Interviewer: An isoleucine on a target loop, surrounded by nanobody side chains, marks this site on the streptococcal peptidoglycan hydrolase PcsB, also called GbpB/SagA.

The target is: MLLNFKLFSQKDTPWAGDWWGDAASWGANAARDGFRTGTTPEVGAIISWNDGALGHVAYVTAVNEEGQIQVLEANYRGQQWVDNFRDWFNPMDTIGEITYIYNN

The starting nanobody is: EVQLVESGGGLVQTGDSLRLSCAASGSIVSINPVAWFRQAPGKQRELVARVLSDGTINYADFAKVRFTISRDTAKQTVYLQMSSLRPEDTAVYYCAVSLDYPTYWGQGTQVTVSS

The predicted pose of the binder on its target:
Amino acid sequence: MLLNFKLFSQKDTPWAGDWWGDAASWGANAARDGFRTGTTPEVGAIISWNDGALGHVAYVTAVNEEGQIQVLEANYRGQQWVDNFRDWFNPMDTIGEITYIYNN
Amino acid sequence: EVQLVESGGGLVQTGDSLRLSCAASGSIVSINPVAWFRQAPGKQRELVARVLSDGTINYADFAKVRFTISRDTAKQTVYLQMSSLRPEDTAVYYCAVSLDYPTYWGQGTQVTVSS
């Protein structure tokens, strides 16, 4: 069970469930459950990268005009705690198909 | 250890073809998402093409018709075949891999397309 899922469900994303499966599948599963999804970053959204394997998720805490974001995430470089590891980064630089899941 | 070395760039004419290569260390190409990005002077770096861990390939709109990404897992090499090159394709082209979610970049190879 991923640590970032527990953080999202308990603290910043109480609306997200732990039944969305692998991180790569969260976008599709959230859409099937009626959540809005898209490709535009938004503070308070969950970003999912489908990397063709397990994928990765993070909680968006900031967006700037250059399209960079800040996030809270776990499993970054294998780190098993939640932090703002990257500061500002371009989400497209992490290689994967991006889906944002918005809080309805 | 992550090492990516691009090659194959150069000065070419409008309409020419060019093949970029990215030699990767270890088995990085076999199991990790890999991509080509490019950065023109004064612009943000942009995705050109990527191959995901399951073999899924995605292209940016400008690349869909003219560029082909491929990989050779035996040689641990990623390729970008570019055709019908235009002056707008002038940029530094970077090979990239995401490993445990940081992205690692090669040093880049310059492609310059003259009119």
């Amino acid at each position: 069970m991923l640590l970032n899922f527990k953080l999202f469900s308990q603290k910043d994303t109480p609306w997200a469930g732990d039944w969305w499966g692998d991180a790569a599948s969260w976008g599709a599963n959230a859409a099937r459950d009626g959540f809005r999804t898209g490709t535009t970053p938004e503070v308070g959204a969950i970003i999912s990268w489908n990397d063709g394997a397990l994928g990765h998720v993070a909680y968006v805490t900031a967006v700037n005009e250059e399209g960079q974001i800040q996030v809270l995430e776990a499993n970054y470089r294998g780190q098993q705690w939640v932090d703002n590891f990257r500061d500002w980064f371009n989400p497209m630089d992490t290689i994967g198909e991006i889906t944002y899941i918005y809080n309805n | 250890e992550v090492q990516l070395v691009e090659s194959g760039g150069g000065l070419v004419q409008t309409g020419d073809s060019l093949r970029l290569s990215c030699a990767a260390s270890g088995s990085i190409v076999s199991i990790n998402p890999v991509a080509w990005f490019r950065q023109a002077p004064g612009k943000q770096r942009e995705l050109v093409a990527r191959v995901l861990s399951d073999g899924t390939i995605n292209y940016a709109d400008f690349a869909k018709v003219r560029f082909t990404i491929s990989r050779d897992t035996a040689k641990q090499t990623v390729y970008l075949q570019m055709s019908s090159l235009r002056p707008e394709d002038t940029a530094v082209y970077y090979c990239a891999v995401s490993l445990d979610y940081p992205t690692y970049w090669g040093q880049g190879t310059q492609v310059t397309v003259s009119s």

How do they meet?

Designer: Every structure and outcome here is computed, not measured. Numbering runs sequentially along each chain, without an antibody scheme. That isoleucine, target Ile95, touches binder Pro33 and Ala35 in CDR1, Arg50 in CDR2 and Ser98 in CDR3. Each candidate carries binder substitutions and is compared with the reference, the best design so far.

Interviewer: Is binding stronger or weaker with S98F/Y101S?

Designer: Far weaker, as predicted. In the reference, Ser98 rests on target Ile95, while Tyr101 lies against target His56 and Tyr76 and hydrogen-bonds to Asp51 and the Gly55 backbone. The candidate has no reliable pose, and neither substitution can be blamed alone.

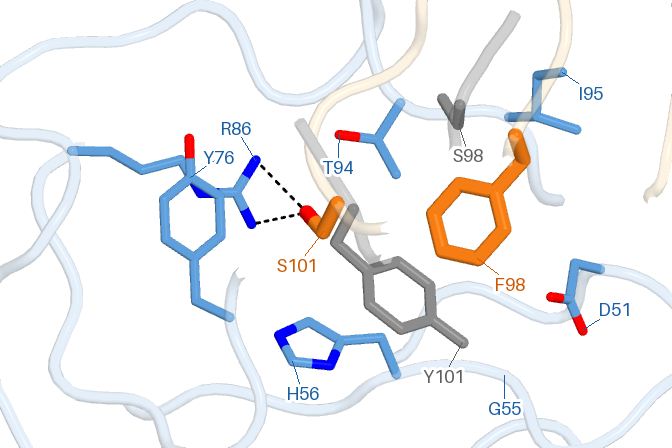
S98F/Y101S near target Asp51, His56, Tyr76 and Ile95, with old side chains gray, new ones orange and target residues blue. These views use one predicted model apiece and draw its polar contacts as dashes; a bond that most other predictions lack is treated as absent in the text.

Interviewer: Is binding preserved, improved or reduced following A35Y/R50L?

Designer: Greatly reduced in the prediction, with no dependable placement. Both original residues touch target Ile95, and Arg50 hydrogen-bonds to the target's Gly96 backbone. Tyrosine may crowd this spot, and leucine's side chain cannot make that bond.

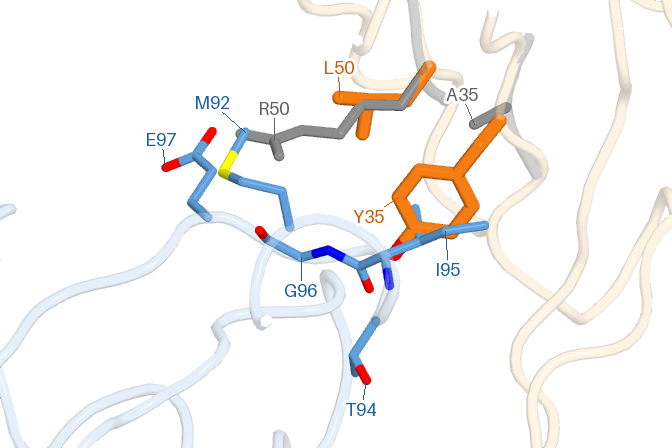
A35Y/R50L laid onto the reference pose, near target Ile95 and Gly96.

Interviewer: Does Y101G/P102V hold on as well as before?

Designer: No, it is predicted to hold far less well. The original CDR3 pair covers target His56, Tyr76 and Arg77. Losing the tyrosine ring may strip away packing, but the new arrangement is uncertain.

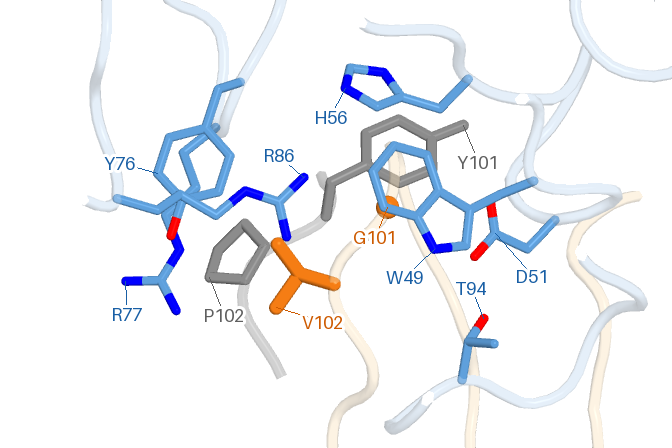
Y101G/P102V beside target His56, Tyr76 and Arg77.

Interviewer: Would you keep P33T/Y101G or drop it?

Designer: Drop it; predicted binding suffers badly, and no clear pose emerges. The ring against target His56 and Tyr76 goes again, though replacing Pro33 on target Ile95 could also matter.

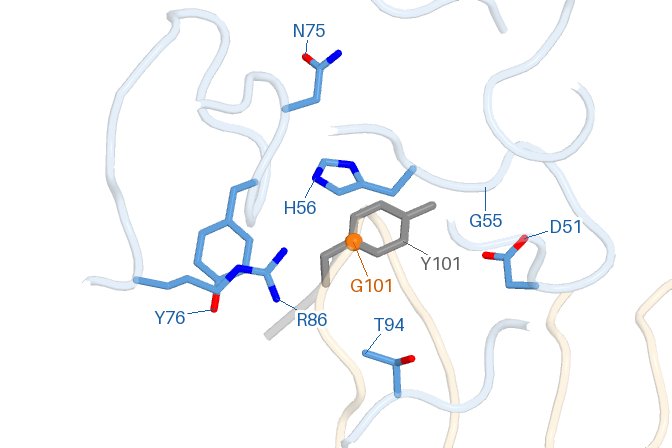
Y101G beside target Asp51, His56 and Tyr76.

Interviewer: Is A35P/R50A beneficial, detrimental or neutral?

Designer: Severely detrimental, as modelled, with no convincing fit. Alanine lacks Arg50's reach across target Ile95, Gly96 and Glu97, and proline may distort the binder backbone facing Ile95.

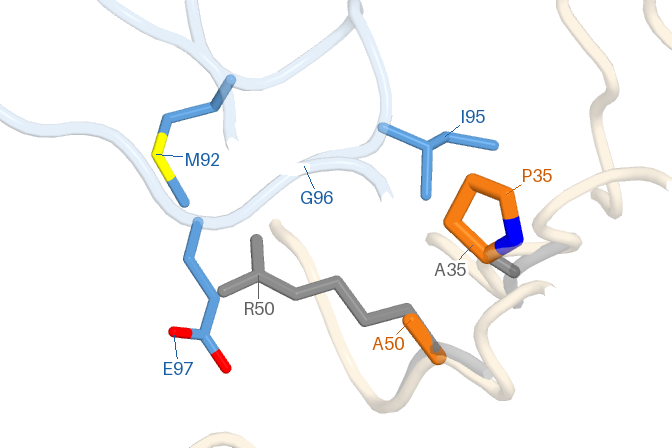
A35P/R50A overlaid on the reference pose, near target Ile95, Gly96 and Glu97.

Interviewer: What happens to binding with Y101L?

Designer: Predicted binding stays put, and so does the reference. Leucine still touches target His56 and Tyr76 but gives up the hydrogen bonds to Asp51 and Gly55. That suggests packing is enough here, without the hydroxyl.

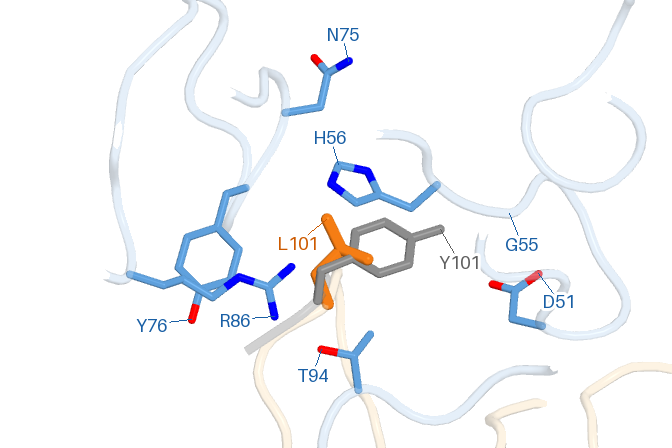
Y101L among target Asp51, Gly55, His56 and Tyr76.

Interviewer: Stronger or weaker with L99I/Y101I?

Designer: Stronger, by prediction, so this becomes the reference. Ile101 meets target His56 and Tyr76 as leucine does, while binder position 99 has no consistent contact before or after. The contacts don't reveal which substitution helps.

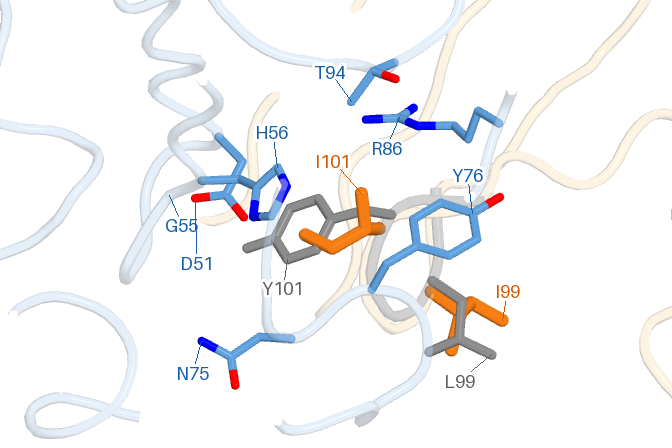
L99I/Y101I with target His56 and Tyr76.

Interviewer: Does T103F/Y104H preserve, improve or reduce binding?

Designer: It sharply reduces predicted binding, leaving the pose unresolved. In CDR3, Thr103 hydrogen-bonds to the target's Asp93 backbone, and Tyr104 only grazes target Arg77. Phenylalanine adds bulk and removes the hydroxyl, either of which might hurt.

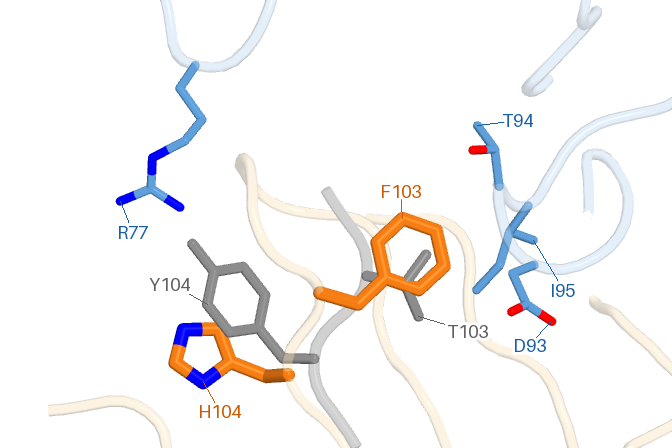
T103F/Y104H laid onto the reference pose, near target Arg77 and Asp93.

Interviewer: Does P33S/L52M grip the target as well?

Designer: No, its modelled grip is far poorer, with no trustworthy pose. Pro33 sits against target Ile95, and CDR2's Leu52 against target Asp51. More flexible replacements may define that surface less well.

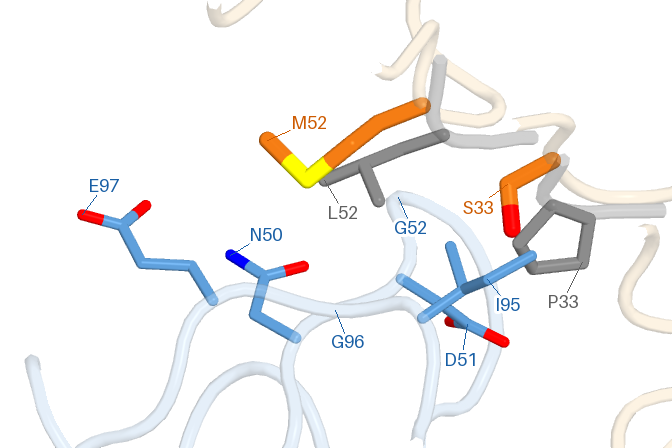
P33S/L52M near target Asp51 and Ile95.

Interviewer: Keep or drop D54T?

Designer: Drop it; predicted binding falls steeply. This CDR2 position still touches target Gly52, but binder Ser53 loses that glycine and framework Phe37 loses target Met92. Removing the charge or adding a branch may shift the loop, though the contacts hardly explain so large a fall.

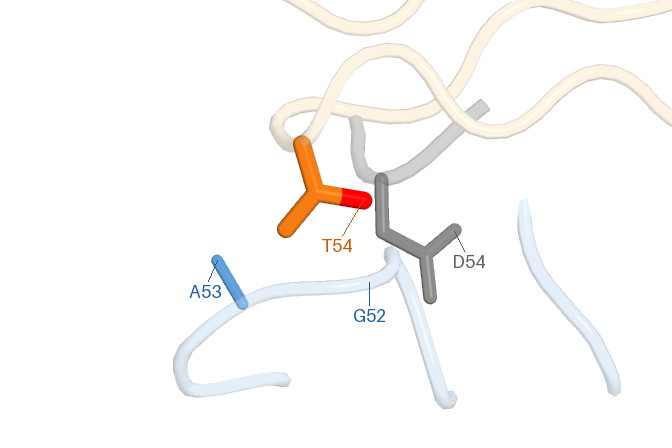
D54T beside target Gly52 and Ala53.

Interviewer: Choose a label for L52V/D54T: beneficial, detrimental or neutral.

Designer: Highly detrimental in the prediction, without a credible pose. The original residues touch target Asp51 and Gly52. D54T is already costly alone, so valine's share is unknown.

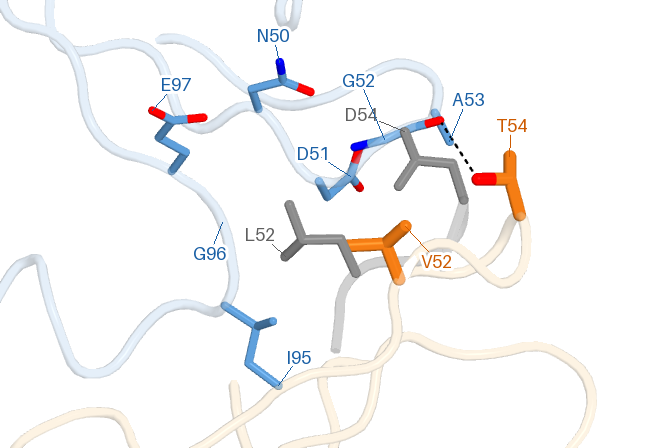
L52V/D54T near target Asp51 and Gly52.

Interviewer: Suppose D100M/T103I goes in. What happens?

Designer: Computed binding stays about level, and the reference stands. Met100 keeps CDR3's backbone bond to target Arg77 and adds packing there. Ile103 bonds through its backbone to target Asp93 and touches Ile95. However, framework Phe37, Arg45 and Trp105 lose packing or a salt bridge with target Asp93, perhaps cancelling the gains.

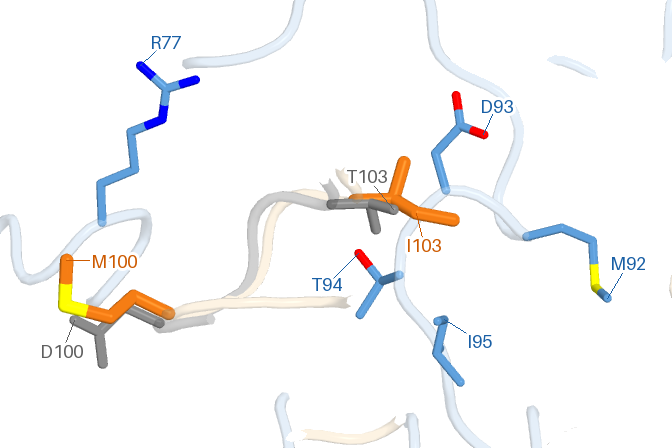
D100M/T103I with target Arg77, Asp93 and Ile95.

Interviewer: Which word fits P102A, stronger or weaker?

Designer: Stronger, as modelled, and it joins the reference. Alanine retains proline's contacts with target Tyr76 and Arg77. Binder Asp54 gains a backbone bond to target Gly52, and Asp100 settles against target Arg77, although Ser53 loses a hydrogen bond to target Asp51. Releasing proline's constraint may let the binder seat better.

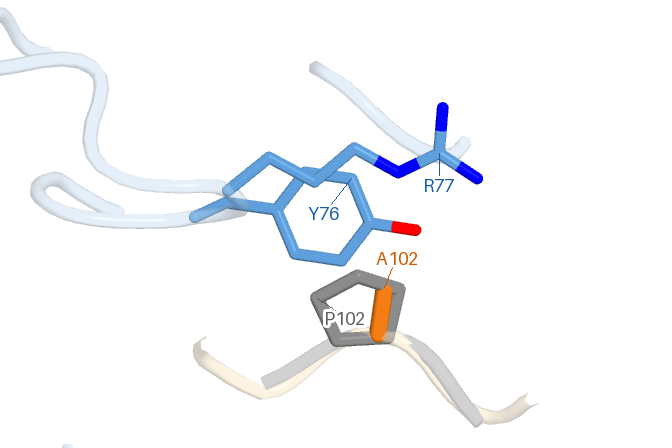
P102A beside target Tyr76 and Arg77.

Interviewer: After R50H/I101H, is binding preserved, improved or reduced?

Designer: Improved in the prediction, so both carry forward. His50 lies on target Ile95 and Gly96, without arginine's hydrogen bond or Glu97 contact. His101 keeps target His56 but leaves Tyr76. Meanwhile, binder Pro33 reaches target Asp51, and Phe37 reaches target Ile95. The overall fit may be closer, but neither histidine earns separate credit.

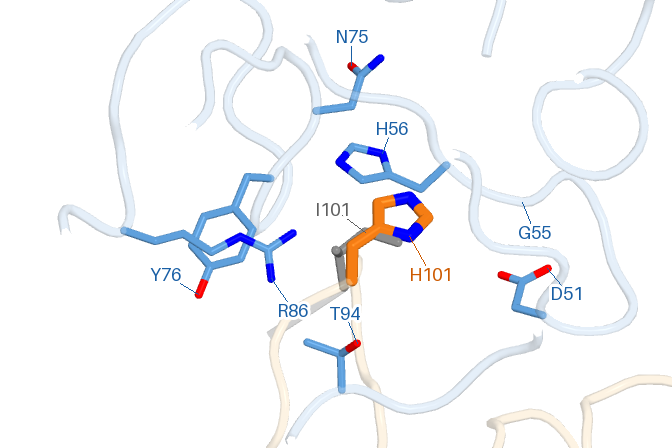
I101H near target His56 and Tyr76.

Interviewer: Does S53D/A102I hold on equally well?

Designer: No, it is expected to hold less well. Ile102 still meets target Tyr76 and Arg77, but Asp53 trades serine's backbone pairing with target Asp51 for a bond to the Ala53 backbone. Binder Arg45 also loses its salt bridge. Repulsion from target Asp51 may contribute.

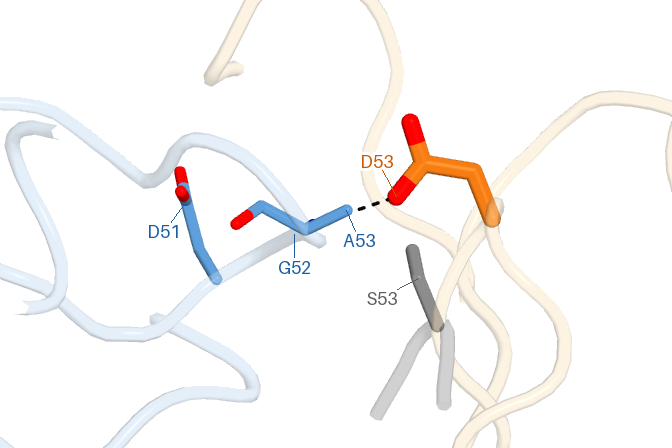
S53D beside target Asp51, Gly52 and Ala53.

Interviewer: Is P33D/S98P one to keep or drop?

Designer: Drop it; modelled binding is much worse and the placement doubtful. Both original residues flank target Ile95, and Pro33 also touches target Asp51. Aspartate could bring like charges together, while proline could strain CDR3.

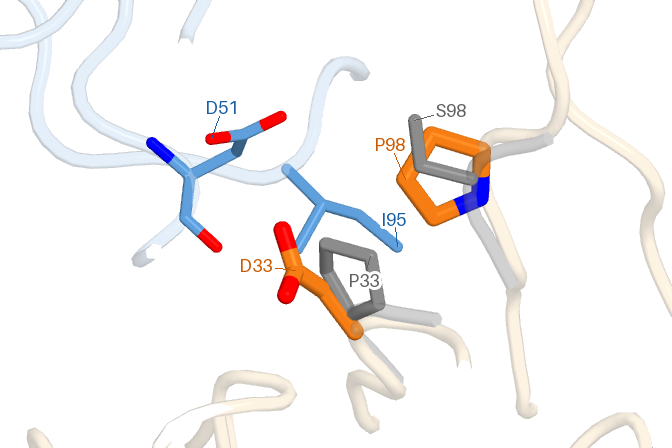
P33D/S98P overlaid on the reference pose, near target Asp51 and Ile95.

Interviewer: Beneficial, detrimental or neutral for T103L?

Designer: Detrimental, by prediction. Leucine leans on target Asp93 and Ile95 but forfeits the bond to the Asp93 backbone, and binder Phe37 loses both those neighbours. Extra bulk here may push the framework away.

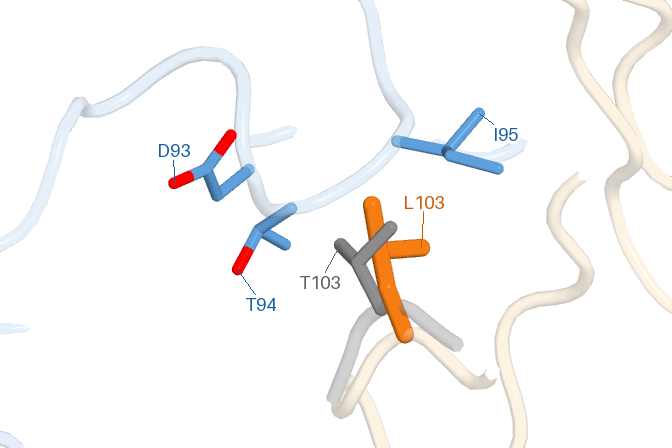
T103L beside target Asp93, Thr94 and Ile95.

Interviewer: What does introducing P33N/L52Y do?

Designer: Predicted binding decreases greatly. Asn33 exchanges packing on target Asp51 and Ile95 for a bond to the Asp51 backbone. Tyr52 touches target Gly52 instead of Asp51 and Glu97, and binder Ser53 loses its backbone pairing. The new contacts apparently cannot replace the old fit.

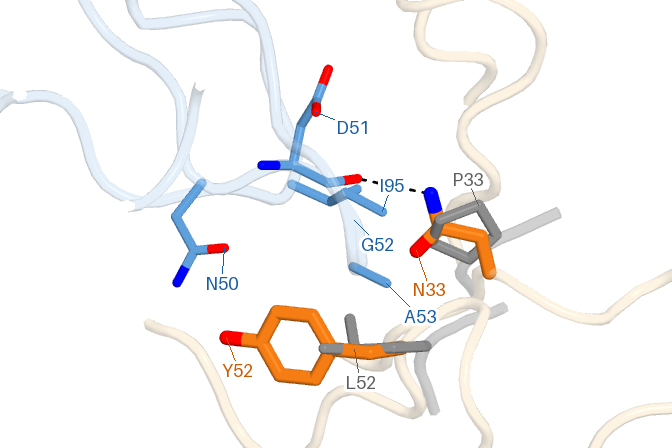
P33N/L52Y near target Asp51, Gly52 and Ile95, with the old binder laid onto the new pose.

Interviewer: Is binding stronger or weaker with H50Y/S53L?

Designer: Weaker, as computed. Tyr50 retains target Ile95 and Gly96, and Leu53 retains target Asp51 and Gly52 while adding Ala53. Despite gains elsewhere, binder Pro33, Phe37 and Leu52 lose target Asp51, Ile95 and Glu97, respectively. The larger side chains may displace their neighbours.

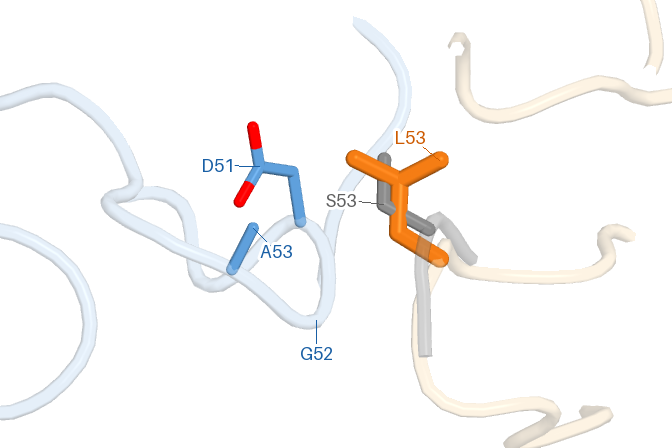
S53L beside target Asp51, Gly52 and Ala53.

Interviewer: Which design comes out best overall?

Designer: The one carrying R50H/L99I/Y101H/P102A, predicted to bind far better than the start, with a confidently modelled interface.

Its sequence is: EVQLVESGGGLVQTGDSLRLSCAASGSIVSINPVAWFRQAPGKQRELVAHVLSDGTINYADFAKVRFTISRDTAKQTVYLQMSSLRPEDTAVYYCAVSIDHATYWGQGTQVTVSS

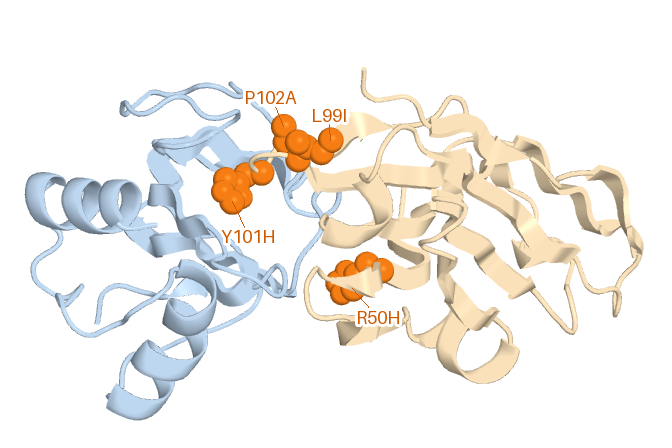
The final complex, with the target pale blue, the binder pale orange and the R50H/L99I/Y101H/P102A side chains as orange spheres.

Interviewer: What does this target want from a binder?

Designer: The predictions favor a close fit around target Ile95, from compact Pro33, Ala35 and Ser98 together with the rings of Phe37 and His50. At target Asp93, they favor binder Thr103's hydrogen bond, Arg45's salt bridge and aromatic packing from Phe37 and Trp105. Along target Asp51 and Gly52, they favor Leu52 for packing and Ser53 and Asp54 for backbone pairing. Binder position 101 suits a side chain large enough to reach target His56, while a small alanine at 102 serves target Tyr76 and Arg77.

They argue against threonine at binder position 54 and leucine at 103. Less certainly, because the evidence comes from paired substitutions, they discourage replacing Pro33 or Leu52, putting aromatics or proline at 35 or 98, and shrinking 101 to glycine or serine.